Mutating a minibinder against a 2'-5' RNA ligase family protein

The target is a 2'-5' RNA ligase family protein from Bacteroidota: MDKDPQILDILLDDDSHHYFTRLRNQYFPKHCNYLEAHLTLFHKLPSSNSFIHKTLTAVCKRPVLLLEVTAVKNIGNGVAFEVKSAELSALHKKLQQEFARFLGRQDSNKLWPHITIQNKVTAFKALQTHQTLQQDFKPFSIEARGIGSWLYKGGPWEKVSDYLFETSASL

The starting design is a minibinder of 74 residues: VSEEFKQIVLEIILKVQAEGFADDFHFKALAFEEFMPYNFTEEQYALLQKLVNSFVENGGYDGDFEEFVEDYLQ

The site includes the target's strand and loop from Lys73 to Asn77, a loop carrying Trp112, and a helix bearing Ala123, Phe124, Leu127 and His130. The binder meets it with helix 2, the loop before it, and helix 3. All structures and binding changes here come from a computational model, not from experiment. Each trial mutates the incumbent, the best design so far, and is compared with it.

Trial 1. His26, in the binder's helix 2, rests against the target's Trp112. What does H26M do?

Prediction: The modelled interface deteriorates sharply, and the starting design stays. The calculation cannot place the mutant reliably on the target. A flat histidine ring probably suits the tryptophan in a way that flexible methionine does not.

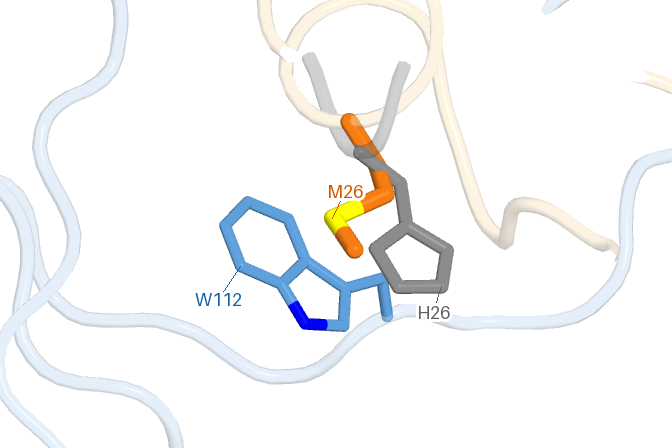
H26M beside Trp112, with the old side chain gray, the new one orange and the target blue. Only one of the repeated predictions is pictured each time, with dashes for its possible hydrogen bonds; some don't hold up in repeat predictions, and the text doesn't count them.

Trial 2. The binder's Ala46, in helix 3, grazes the target's Ala123, while Phe65, in helix 4, makes no lasting target contact. How does A46D/F65T fare?

Prediction: The pair comes out far ahead and becomes the incumbent. Asp46 still only grazes Ala123 and Thr65 stays off the interface, though the binder's Met36 gains contact with the target's Asn74. These contacts hardly explain so large a gain, and neither mutation can be credited alone.

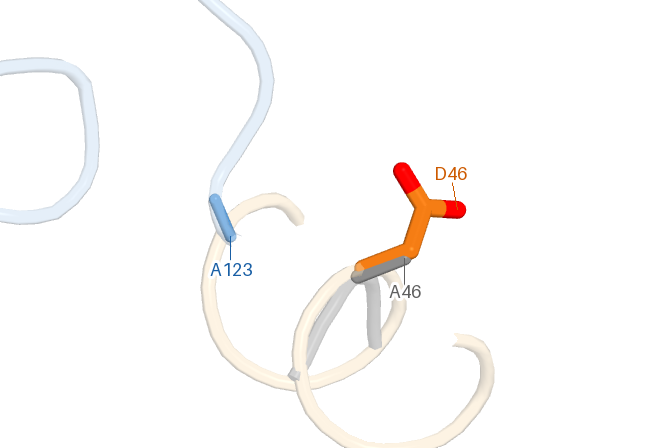
A46D beside the target's Ala123.

Trial 3. Gln49, in the binder's helix 3, hydrogen bonds to the target's backbone at Gly76 and Val121 and lies against Asn77 and Ala123. What follows from Q49F?

Prediction: It is strongly disfavored by the calculation, which finds no dependable bound arrangement. Phenylalanine cannot make those hydrogen bonds, and its ring is probably too bulky so near the target's backbone.

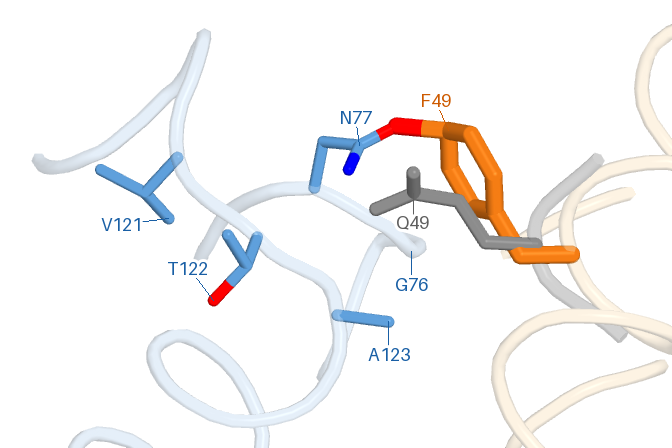
Q49F among the target's Gly76, Asn77, Val121, Thr122 and Ala123.

Trial 4. In the incumbent's helix 2, His26 meets the target's Trp112, and Lys28 brushes the target's Asn74, Ile75 and Asn77. What happens with H26M/K28V?

Prediction: This variant is predicted to bind far more weakly and has no convincing placement. H26M did much the same alone, so we learn only that Val28 does not rescue it.

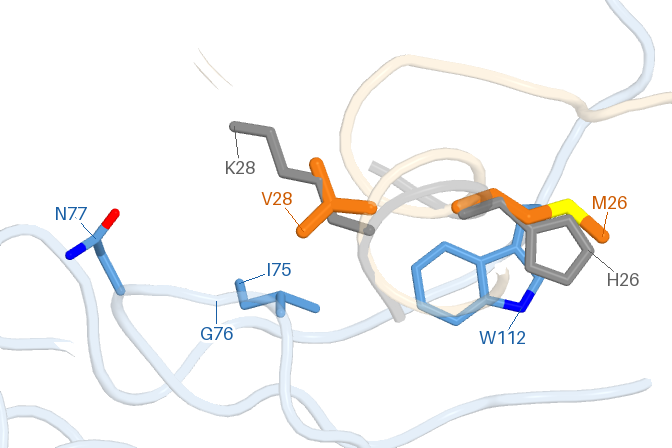
H26M/K28V with the target's Ile75, Gly76, Asn77 and Trp112.

Trial 5. On the binder's helix 3, Tyr45 leans on the target's Leu127, and Asn53 just reaches the target's Asn77. Where does Y45T/N53Y rank?

Prediction: It falls far behind. Tyr53 hydrogen bonds to the target's Asn77 and Ile75 backbone, Thr45 meets its Ala123, and the binder's Asp24 forms a salt bridge with the target's Arg105. However, the binder's Met36 leaves Asn74 and Leu127, and its Gln49 loses the bond to Val121. Uncovering hydrophobic Leu127 may outweigh the new polar contacts, though the mutations' effects cannot be separated.

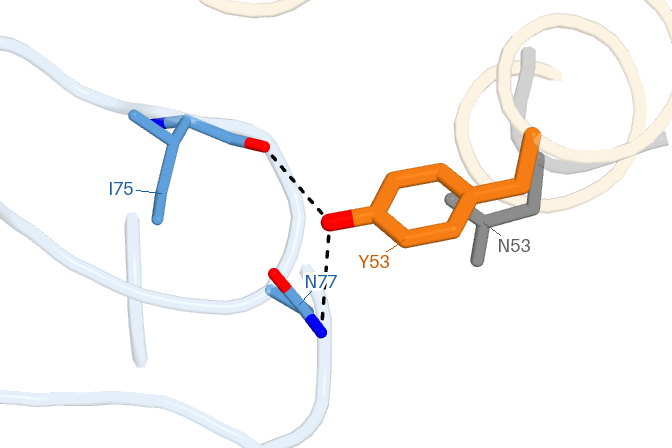
N53Y beside the target's Ile75 and Asn77.

Trial 6. The binder's Lys28 only skims the target's Asn74, Ile75 and Asn77. What comes of shortening it with K28A?

Prediction: The mutation is expected to hurt. Ala28 sits against Ile75, and the backbone of the binder's Ala22 bonds to the target's Asn109. But the binder's Asp23 and Met36 lose contact with the target's Asn109 and Asn74, respectively, and its Gln49 loses the bond to Gly76. The long lysine may help seat the binder as a whole.

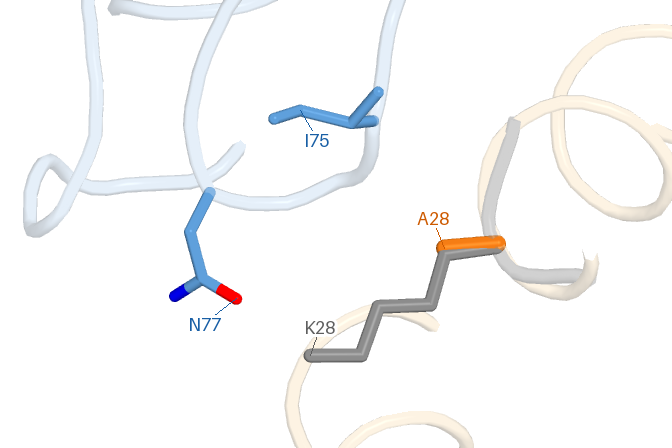
K28A beside the target's Ile75 and Asn77.

Trial 7. Next to that lightly engaged Lys28, the binder's Ala29 presses on the target's Trp112. What would K28N/A29L do?

Prediction: The calculation heavily disfavors the pair and settles on no trustworthy complex. Leucine may crowd the tryptophan, but losing the lysine could also contribute.

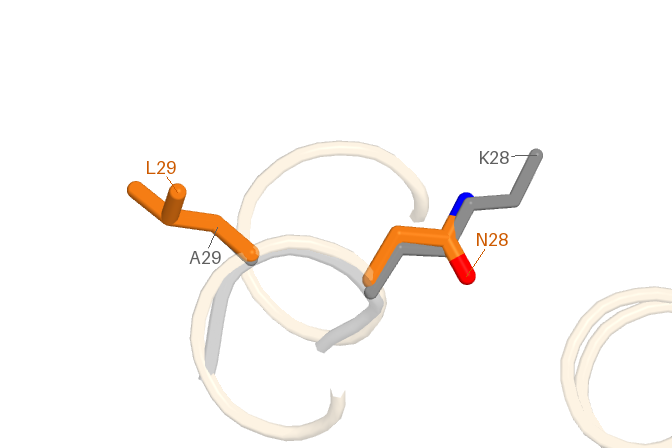
K28N/A29L, with the old binder laid onto the new pose and no target residue near enough to draw.

Trial 8. The binder's loop residue Asp23 touches the target's Asn109, and Phe32, in helix 2, covers the target's Asn74 and Gly76. How does D23H/F32N compare?

Prediction: Modelled binding is much weaker, with no reliable docking. Glycine leaves the backbone open to a flat ring, so exchanging phenylalanine for small, polar asparagine is a plausible cause, although D23H may share the blame.

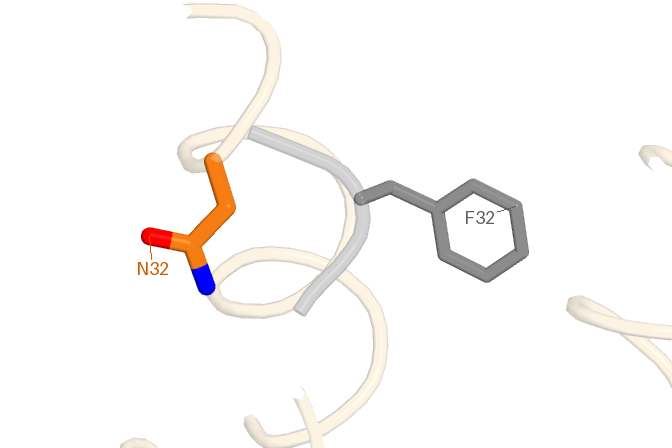
F32N, with the old binder overlaid on the new pose and no target residue within drawing range.

Trial 9. Ala22, in the binder's loop, nestles against the target's Lys110 and Trp112. What is the effect of A22H?

Prediction: The modelled interface deteriorates greatly. His22 keeps both contacts and adds packing and a backbone hydrogen bond at the target's Leu111. The contacts alone do not explain the setback.

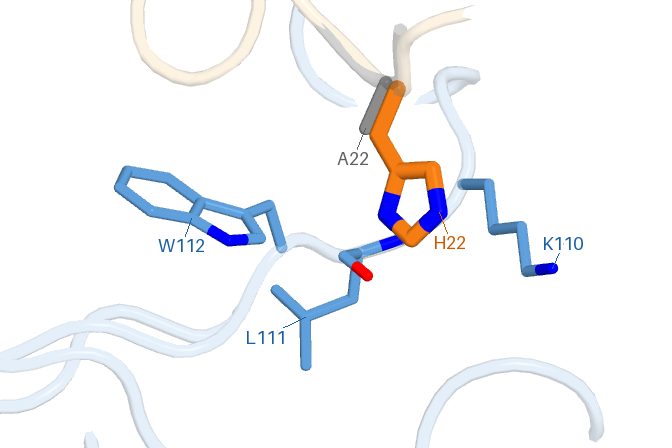
A22H with the target's Lys110, Leu111 and Trp112.

Trial 10. Back in helix 2, the binder's Ala29 sets its methyl group against the target's Trp112. What about A29Y?

Prediction: It comes out behind. Tyr29 touches Trp112 and hydrogen bonds to the target's Lys73, while nearby contacts rearrange. Among them, the binder's Phe25 trades the target's Trp112 for Thr116, and Ala22 leaves the target's Lys110. A larger residue at 29 seems to displace its neighbors, which would also fit the leucine variant.

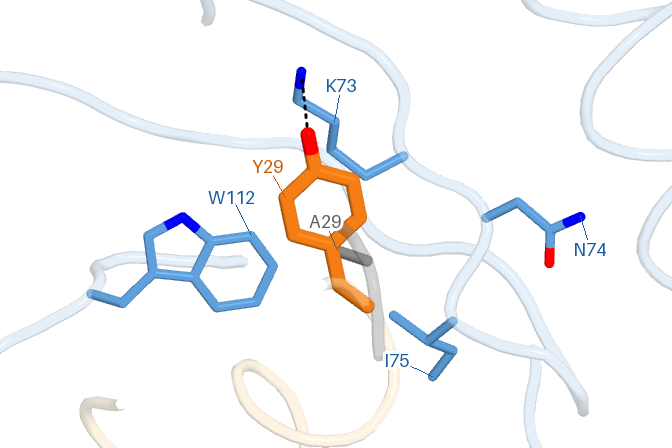
A29Y with the target's Lys73, Asn74, Ile75 and Trp112.

Trial 11. The incumbent still has Ala22 against the target's Lys110 and Trp112. How does A22Q do?

Prediction: The variant is predicted to bind more weakly. Gln22 retains those contacts and, like histidine, bonds to the target's Leu111 backbone, while the binder's Met36 loses the target's Asn74. Perhaps that bond fails to repay the cost of taking a polar group out of water.

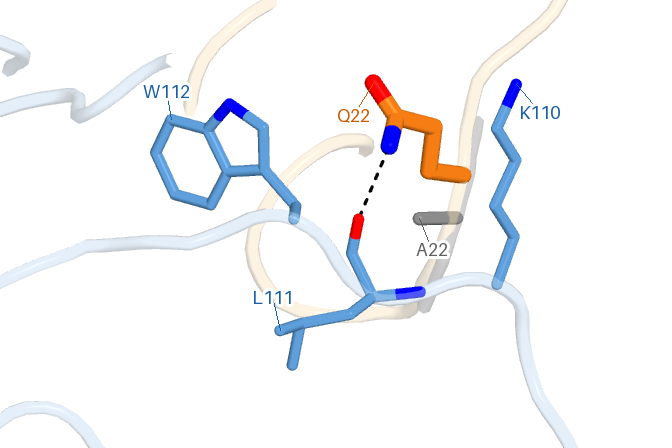
A22Q with the target's Lys110, Leu111 and Trp112.

Trial 12. The binder's Gln49 bonds to the target's backbone at Gly76 and Val121 and contacts Asn77 and Ala123. What does Q49A bring?

Prediction: It is favored by the calculation and joins A46D/F65T in the incumbent. Ala49 makes only glancing contact with Gly76, Asn77 and Ala123, but the binder's Asp46 now hydrogen bonds to the Ala123 backbone. A small side chain may let helix 3 settle into a position worth more than glutamine's bonds.

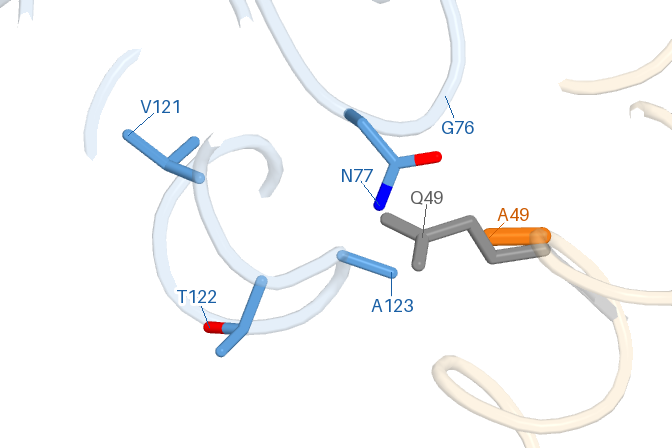
Q49A among the target's Gly76, Asn77, Val121, Thr122 and Ala123.

Trial 13. With the binder's Ala22 still lying on the target's Lys110 and Trp112, where does A22Y land?

Prediction: It comes out about level, and the incumbent keeps alanine. Tyr22 touches the same residues without bonding to the target's Leu111. Size alone is therefore unlikely to explain the histidine and glutamine results.

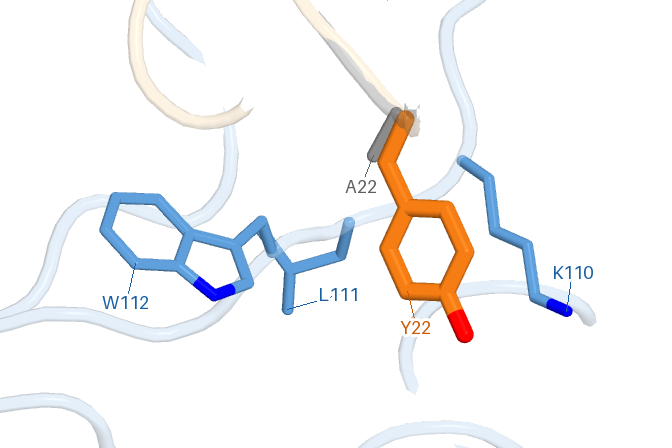
A22Y with the target's Lys110, Leu111 and Trp112.

Trial 14. The binder's Ala49 is in light contact with the target's Gly76, Asn77 and Ala123. What if A49M lengthens it?

Prediction: The change is expected to hurt badly. Met49 packs against Gly76 and Ala123, but the binder's Asp46 loses its hydrogen bond, and its Asp23 and Met36 part from the target's Asn109 and Leu127, respectively. As with phenylalanine and perhaps glutamine, bulk here probably props the surfaces apart.

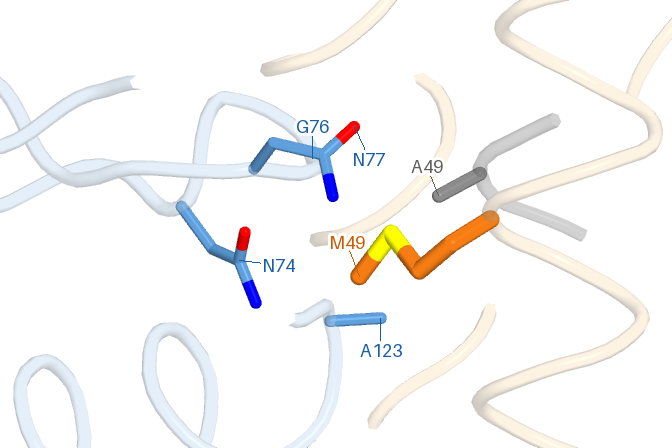
A49M with the target's Asn74, Gly76, Asn77 and Ala123.

Trial 15. Pro37, in the binder's helix 2, has no persistent contact with the target. What does P37K do?

Prediction: The modelled interface improves, and the mutation is kept. Lys37 has no persistent contact either, so the cause is presumably indirect. Replacing proline restores a backbone hydrogen bond donor and may steady the helix beside Met36.

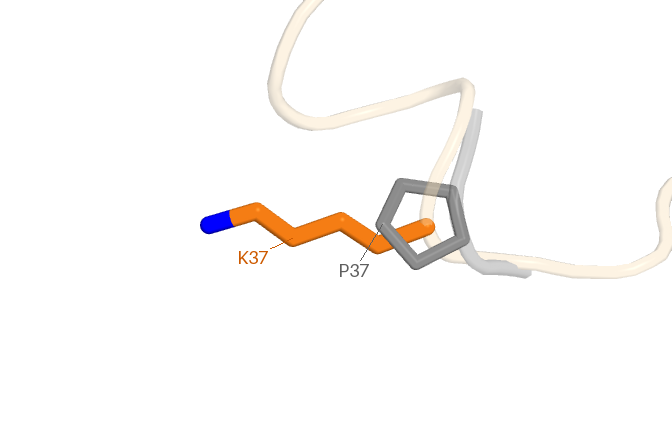
P37K, with no target residue close enough to draw.

The best design overall carries P37K/A46D/Q49A/F65T and is predicted to bind far more tightly than the start, with a confidently modelled interface: VSEEFKQIVLEIILKVQAEGFADDFHFKALAFEEFMKYNFTEEQYDLLAKLVNSFVENGGYDGDTEEFVEDYLQ

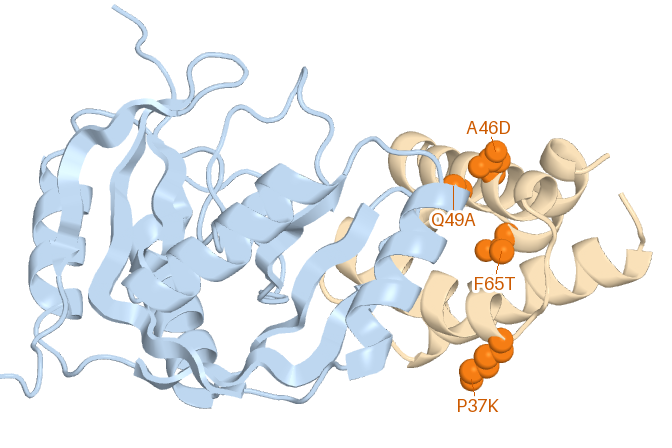
The final complex, with the target pale blue, the binder pale orange and side chains that differ from the start as orange spheres.

What, then, does this target want? Around its Trp112 and Ile75, the predictions favor a binder with rings at Phe25 and His26, a small Ala29 and a long Lys28. Position 22 accepts alanine or tyrosine. The favored design also lays Phe32 over the target's Asn74 and Gly76, pairs Glu33 with the target's Lys73, and covers the target's Leu127 with Met36 and Tyr45, although these positions, like Phe25, are not tested singly.

Near the target's Ala123, the predictions favor a small residue at binder position 49, with Asp46 reaching the target's backbone. Away from the interface they prefer lysine to proline at 37, while Thr65 is supported only together with Asp46. They advise against bulk at 29 and 49, methionine at 26, and histidine or glutamine at 22. In these models, an added hydrogen bond is no guarantee of improvement, especially when existing packing is lost along the way.